The target is the polyhydroxyalkanoic acid system protein from Betaproteobacteria.

Target sequence: MFRNLRRTRCKPGGTVSHISIKRPHHTTQTEARKVADKVAAKLGKDYDLRSEWEGEVLSFTRSGVNGTLTVTAKELQIDIKLGLLMAAFKGPIQGAIENNLEQLIKPAVATKKPAAKARK

Starting binder: PSEEEEIREFAEELKKLSLEEKKEVREFARIMINHMKGQMKKSGMEDEEKMRQLKFLMKLHEIVEEEIKKAEAQ

This is the structural model for those sequences.
């Protein structure tokens, strides 16, 4: 059983690593919010994260991990701050999140033909 | 910047945790390993980055297991 909000001996600075992921959702903001709920539920179940909405920002936490998922009109923005211990898992965590986003947004990405190349 | 440095820092921070917290980290590592193995199986293609991450996760799990054994032996 995992206890969230457990006090730890902290040092100034707090955050050692962070993950920042932006993905267009190619849907309405309402549909994107539903995707965000599904992502949070899956991450919570798979990685033992607690989540809650704070306005338009979905926060998720566990010991050593503090993250947010923000739903904008066009994008899903995920920001995760890792403490020193969890920084070792940064690569695998980022990969897992990207895979989940790819699966949940897959129809838009898989069917998209973004051949519109804006050459500078 | 090297994996060796990340492993050393992981081990140092791990020692600061209680036995219960160490066990939670062990379970997290197991979850990540199982998830990574599933991802590699589904891709069916070589994914050198995922293989590297899997090996790294297995090393972290080994380290946590050693620390738990030390803590239980007191």
């Amino acid at each position: 059983m995992f206890r969230n909000l457990r006090r730890t001996r902290c040092k100034p600075g707090g955050t050692v690593s962070h993950i920042s992921i932006k993905r267009p959702h190619h849907t309405t903001q309402t549909e994107a919010r539903k995707v965000a709920d599904k992502v949070a539920a899956k991450l919570g179940k798979d990685y033992d994260l607690r989540s809650e909405w704070e306005g338009e920002v979905l926060s998720f936490t566990r010991s050593g991990v503090n993250g947010t998922l923000t739903v904008t009109a066009k994008e899903l923005q995920i920001d995760i701050k890792l403490g020193l211990l969890m920084a070792a898992f940064k690569g695998p965590i980022q990969g897992a999140i990207e895979n989940n986003l790819e699966q949940l947004i897959k129809p838009a990405v898989a069917t998209k033909k973004p051949a519109a190349k804006a050459r500078k | 910047p090297s994996e060796e440095e990340e492993i050393r820092e992981f081990a140092e921070e791990l020692k600061k945790l209680s036995l219960e917290e160490k066990k939670e980290v062990r379970e997290f590592a197991r979850i990540m390993i199982n998830h990574m193995k599933g991802q590699m199986k589904k891709s069916g293609m070589e994914d050198e980055e995922k293989m590297r991450q899997l090996k790294f996760l297995m090393k972290l799990h080994e380290i946590v297991e050693e620390e738990i054994k030390k803590a239980e032996a007191q």

The structures and binding outcomes here are all predictions, with no experimental measurements behind them.

## Trial 1

The parent sequence, meaning the best binder so far, is initially the starting design. What does I31R + F56H do to it?

The pair comes out ahead in the prediction and is carried forward. In the binder's helix 2, I31 rests against target Y47, whereas the longer R31 brushes target K45, D46, Y47 and D48. Its positive charge plausibly suits the two aspartates. In helix 3, F56 simply lies against target A88, while H56 hydrogen-bonds to that residue's backbone. Either mutation could account for the gain.

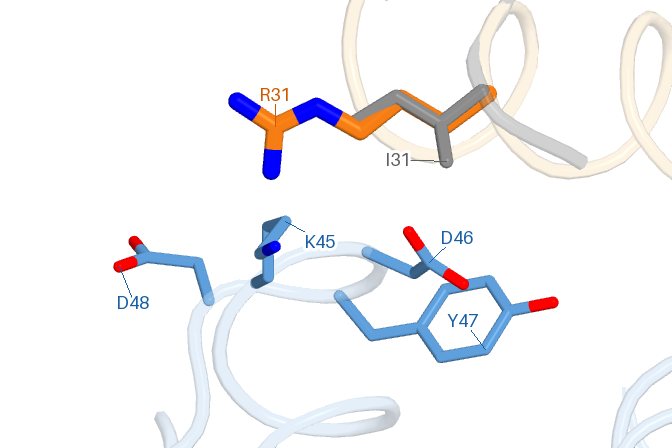
I31R beside target K45, D46, Y47 and D48, with the old side chain gray, the new one orange and target residues blue. Only one of the repeated predictions is pictured each time, with dashes for its possible hydrogen bonds; the text counts only contacts that most of the models share.

## Trial 2

How does the binder respond to M32W + L57F, in helices 2 and 3?

Computed binding goes down sharply, and the parent sequence stays. Binder M32 normally fits among target Y47, F89, P92 and I93, and binder L57 meets F89 and P92. The variant cannot be placed reliably on the target, so its contacts are unknown. Two larger, stiffer side chains may overfill this hydrophobic patch.

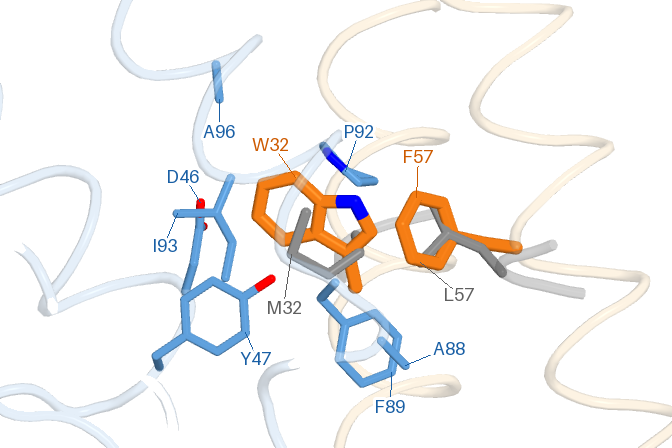
M32W + L57F with target residues including Y47, F89, P92 and I93.

## Trial 3

What is the effect of A29L + Q39M, both in helix 2?

These mutations are expected to hurt, so neither is kept. Binder L29 touches target F89 just as alanine does, and M39 makes fuller contact with target N99 than glutamine does. However, binder F28 loses its contact with target I93. One reading is that extra bulk at position 29 disturbs the fit of its aromatic neighbor.

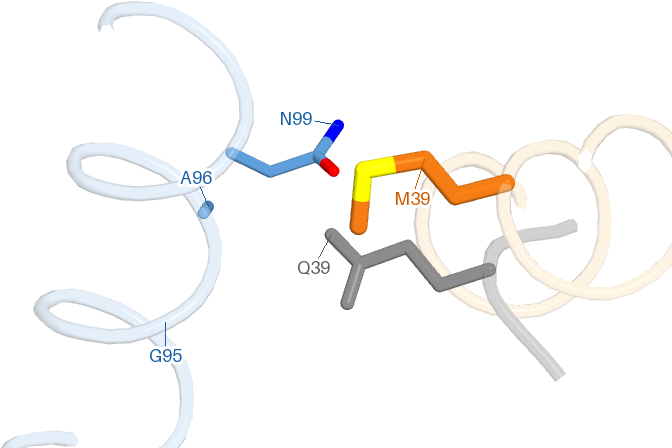
Q39M near target G95, A96 and N99.

## Trial 4

Where does A29W + Q39L + Q53T + L57W leave the binder?

It falls far behind the parent sequence in the prediction and is dropped. Both tryptophans add target A88 to their positions' contacts, but the binder shifts. Its F10 loses target A88 and F89, and its V25 loses target L85. L39 and T53 also give up their predecessors' contacts with target N99 and P92. The large rings appear to gain local contact at the expense of the overall fit.

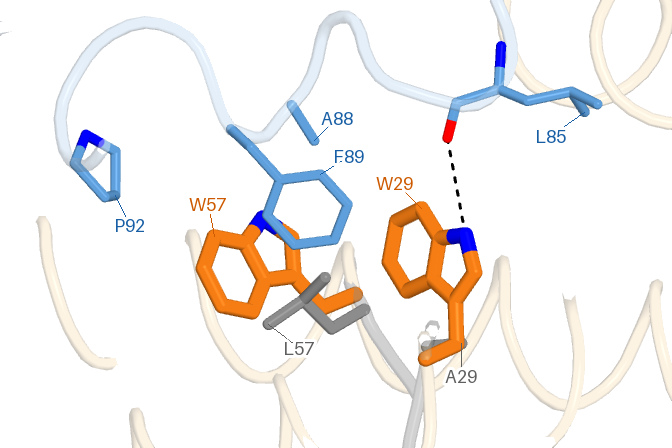
L57W and A29W near target L85, A88, F89 and P92, with the old binder laid onto the new pose.

## Trial 5

What follows from F10Y + M32W, in helices 1 and 2?

The modelled interaction gets much weaker, and the pair is set aside. Binder F10 ordinarily covers target L85, A88 and F89, a nonpolar surface that may not welcome tyrosine's hydroxyl. No trustworthy arrangement emerges to check this. M32W now features in two large losses, which casts suspicion on it without isolating its effect.

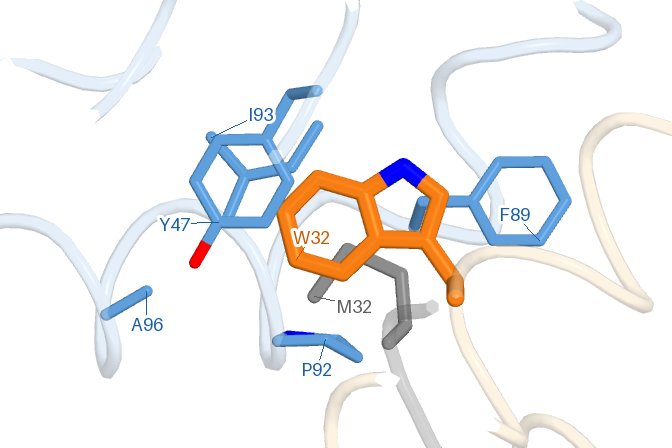
M32W among target Y47, F89, P92, I93 and A96.

## Trial 6

Does F10L + L17F + R31F help or hurt?

It is expected to reduce affinity greatly, leaving the parent sequence unchanged. The variant's position on the target is uncertain, so only the old contacts offer clues. Binder position 10 loses its ring beside target L85, A88 and F89, loop position 17 grows bulkier beside target L85, and position 31 loses its charge near target D46 and D48. Any of these could contribute.

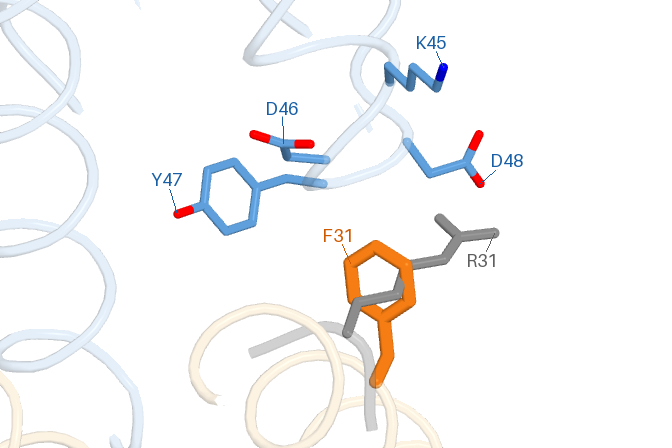
R31F beside target K45, D46, Y47 and D48.

## Trial 7

What happens with K15A + A71T, in helices 1 and 3?

Computed binding is essentially unchanged, and the mutations are not retained. Neither binder position stays in touch with the target, before or after. That probably explains why removing a charge at one and adding a hydroxyl at the other matters so little.

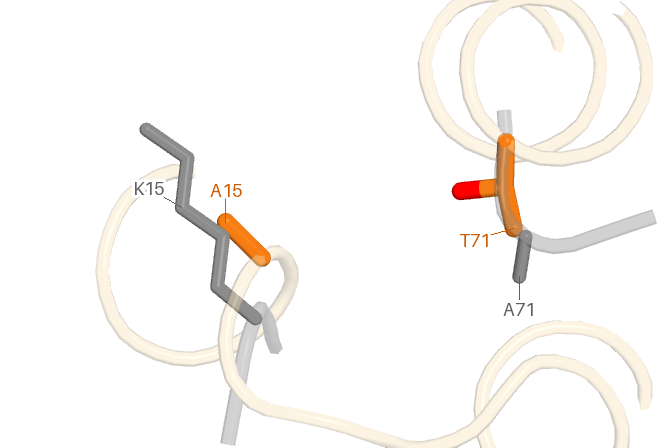
K15A + A71T, with no target residue close enough to be drawn.

## Trial 8

How does F10M + E13R + A29M + Q39L compare with the parent sequence?

This combination is expected to hurt badly and is discarded. In the parent sequence, binder F10 and E13 together cover target L84, L85, A88 and F89, while binder A29 adjoins F89 and Q39 grazes target N99. The variant has no dependable docking position. Losing the ring at 10 and enlarging 29 are plausible causes, although the charge reversal at 13 could also matter.

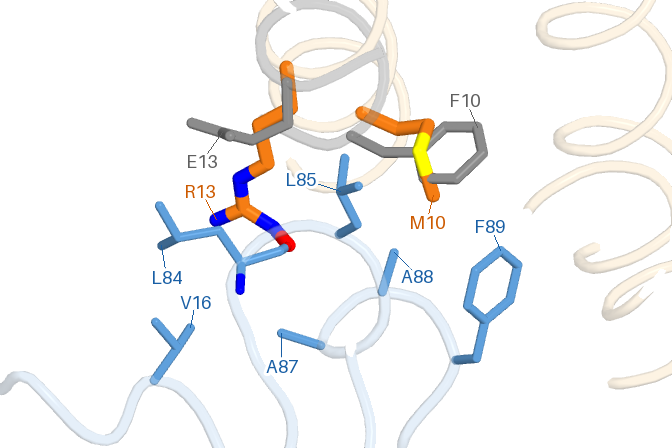
F10M and E13R with target residues including L84, L85, A88 and F89.

## Trial 9

What is predicted for K42L + Q53H + L57I + L60M?

Computed binding drops steeply, so the parent sequence stands. The contacts do not explain the loss. Binder I57 still meets target F89 and P92, M60 still meets target A88 and F89, and H53 adds target G91 to its P92 contact. Position 42 remains clear of the target. Perhaps leucine's shape matters at 57 or 60, since equally hydrophobic side chains need not fill the same space.

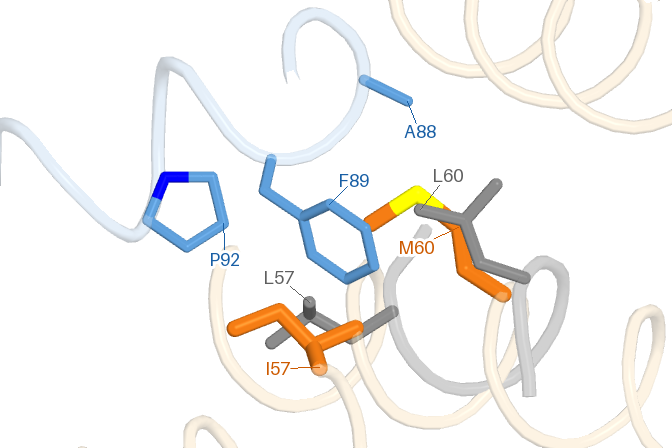
L57I and L60M against target A88, F89 and P92.

## Trial 10

Which way does E13R + A29Q move the prediction?

The modelled interaction becomes far weaker, and both mutations are left behind. Binder E13 lies along target L84 and L85, and binder A29 against target F89, but their replacements cannot be located with confidence. Glutamine may be too large and polar beside F89. Every enlargement of position 29 so far accompanies a loss, though E13R could share the blame here.

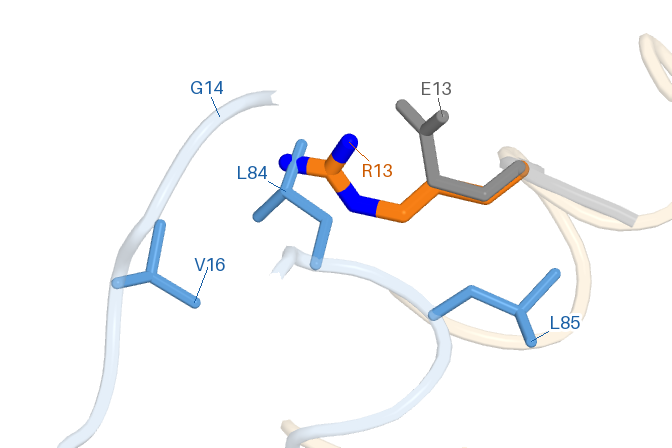
E13R near target V16, L84 and L85, with the variant laid onto the earlier design's pose.

## Trial 11

What comes of Q39M + Q53R, in helices 2 and 3?

The pair is about level with the parent sequence in the prediction and is not adopted. Binder M39 reaches target A96 as well as N99. Binder R53 keeps the contact with target P92 and adds G91, including a hydrogen bond to its backbone. Extra contacts evidently need not improve a design. Since Q39M seems tolerated, A29L becomes the likelier cause of the loss in trial 3.

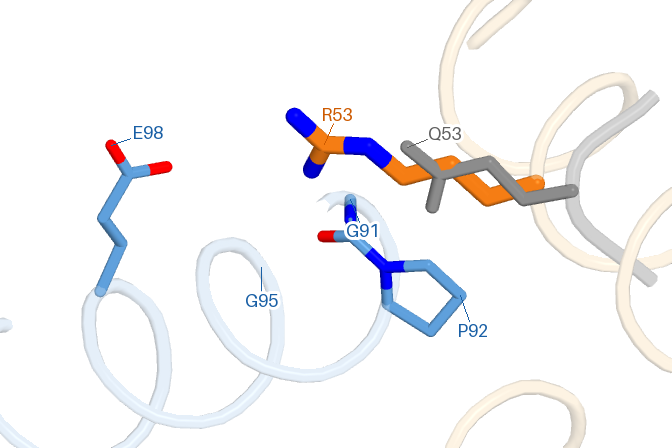
Q53R near target G91, P92, G95 and E98.

## Trial 12

How does the binder fare with E6L + H35N, in helices 1 and 2?

Computed binding goes up, and this variant becomes the parent sequence. Binder E6 only skims target A87 and A88, whereas L6 settles against A87, a reasonable match of two nonpolar side chains. The smaller N35 touches target D46 and Y47 more lightly than histidine does. The leucine offers the simpler explanation, but neither mutation is tested alone.

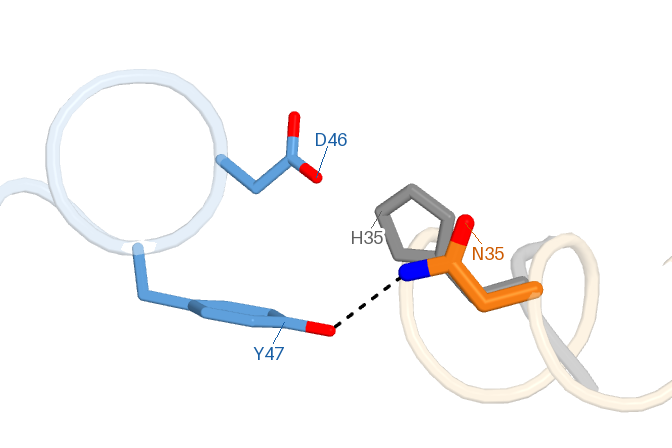
H35N beside target D46 and Y47.

## Trial 13

What does F10I + H56L do, in helices 1 and 3?

It is expected to reduce affinity by a wide margin and is not kept. No reliable bound arrangement is found. Isoleucine lacks the broad face that binder F10 presents to target L85, A88 and F89. Leucine's side chain cannot reproduce the hydrogen bond from binder H56 to the target A88 backbone. Weakening two holds on the same short stretch may be especially costly.

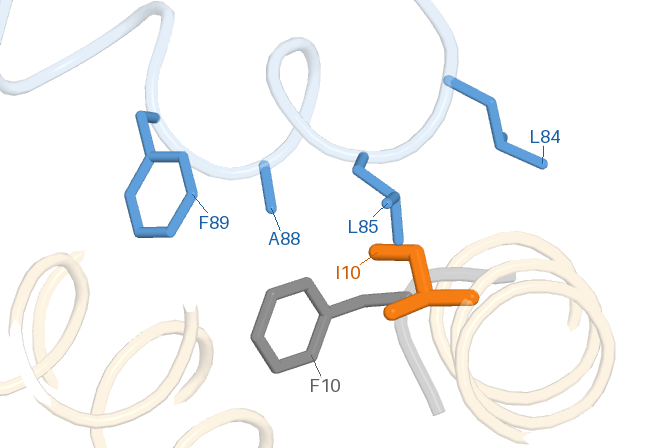
F10I near target L84, L85, A88 and F89.

## Trial 14

How does F10L + Q39M + L60N turn out?

The variant comes out far behind in the prediction, so the parent sequence remains. Binder L10 keeps target L85 and A88 but no longer reaches F89. N60 hydrogen-bonds to the A88 backbone and still touches F89, while M39 maintains contact with target N99. Elsewhere, binder L6 loses target A87, and binder L17 and V25 lose L85. The new hydrogen bond apparently cannot make up for a looser hydrophobic fit.

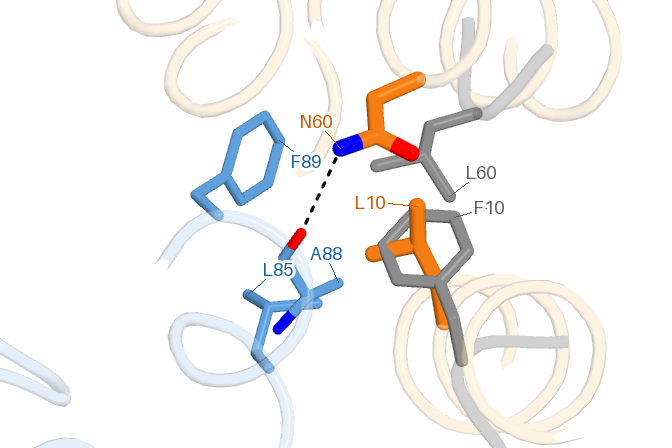
F10L and L60N beside target L85, A88 and F89.

## Trial 15

What is the result of L17R + K42R + Q53H?

The modelled interaction gets stronger, and all three mutations enter the parent sequence. Binder R17 preserves leucine's contact with target L85, presumably through its hydrocarbon stem. H53 spans target G91 and P92, where glutamine meets only P92, and position 42 loses a faint contact with target Q103. Elsewhere, binder Q39 gains a hydrogen bond to target N99 and H56 reaches P92, although L6 leaves target A87.

No single mutation can be credited. Still, the presence of Q53H here suggests that the other mutations drive the loss in trial 9.

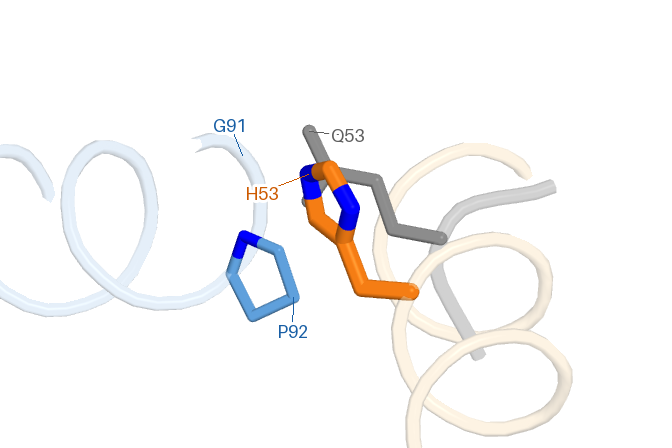
Q53H beside target G91 and P92.

## Trial 16

What difference does E3D + E24D + K37R + R42E make?

The set is expected to enhance affinity and is carried forward. In helix 2, binder E24 only brushes target R62 and S63, but D24 forms a salt bridge with R62. The shorter side chain may position the same negative charge better. Binder E42 lightly touches target Q103, while positions 3 and 37 remain out of contact. The salt bridge is the most visible explanation, though it is not isolated.

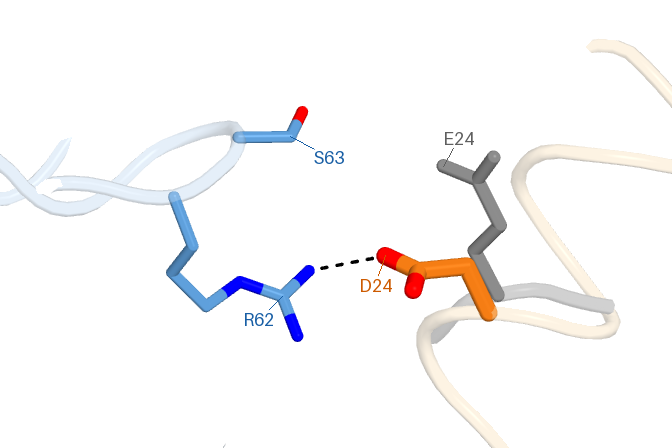
E24D near target R62 and S63.

## Trial 17

Where does Q39I + M58E + K59R land relative to the parent sequence?

Predicted binding holds roughly steady, and the mutations are not taken up. Binder I39 touches target A96 in addition to N99, much as methionine does in trial 11, again without a net gain. Positions 58 and 59 in helix 3 have no lasting contact with the target in either version, which fits their apparent tolerance of change.

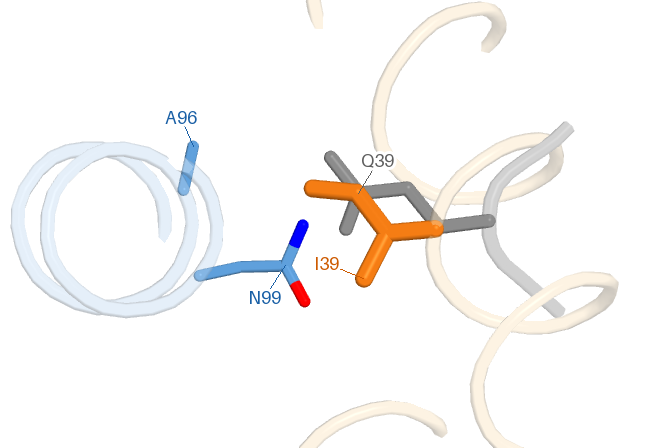
Q39I beside target A96 and N99.

## Trial 18

What happens when helix 3 receives E49R + H61L + I68V?

The modelled interaction is about as strong as before, so the parent sequence is retained. Binder R49 forms a salt bridge with target E98, which the like-charged E49 cannot do. Positions 61 and 68 stay off the interface. The new bridge brings no evident benefit, possibly because water competes well for charges at the edge of the site.

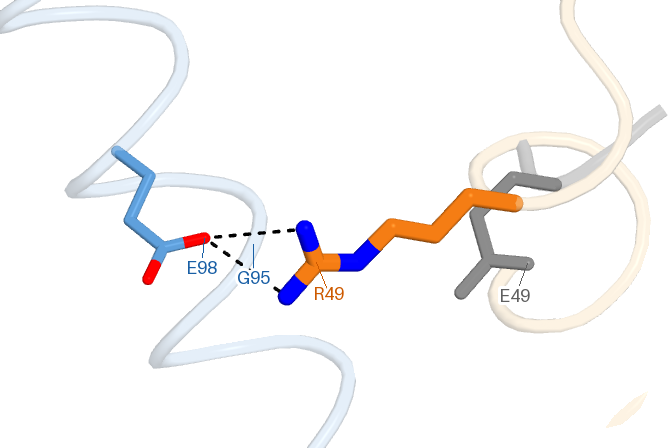
E49R near target G95 and E98.

## What the target wants

The best design overall is the one from trial 16, which comes out far ahead of the starting binder in the prediction and has a confidently modelled interface. It carries E3D + E6L + L17R + E24D + I31R + H35N + K37R + K42E + Q53H + F56H.

Final binder: PSDEELIREFAEELKKRSLEEKKDVREFARRMINNMRGQMKESGMEDEEKMRHLKHLMKLHEIVEEEIKKAEAQ

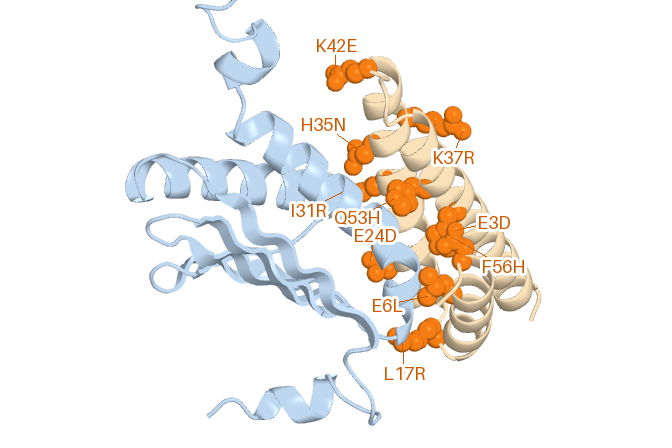
The whole final complex, with the target pale blue, the binder pale orange and side chains that differ from the start shown as orange spheres.

The predictions favor a closely fitted hydrophobic center over target Y47, L85, A88, F89, P92 and I93. The binder supplies aromatic rings at F10 and F28, a flexible M32, a small A29 and leucines at 57 and 60. Binder L14, V25, E13 and R17 help cover target L85.

Around this center, the predictions favor well-placed polar side chains. In the final model, binder D24 pairs with target R62, R31 hydrogen-bonds to the backbone of target K45 and D46, and N35 hydrogen-bonds to target Y47. Binder H53 lies against target G91 and P92, and H56 hydrogen-bonds to the target A88 backbone. Position 39 appears more permissive, accepting glutamine, methionine or isoleucine beside target N99.

The mutations to avoid are those that replace F10, enlarge A29, put tryptophan at 32, or reshape L57 and L60. E13R is also suspect. Each appears only in variants with weaker computed binding, though always alongside other mutations. The predictions favor preserving the central fit and refining its polar border over simply adding bulk or contacts.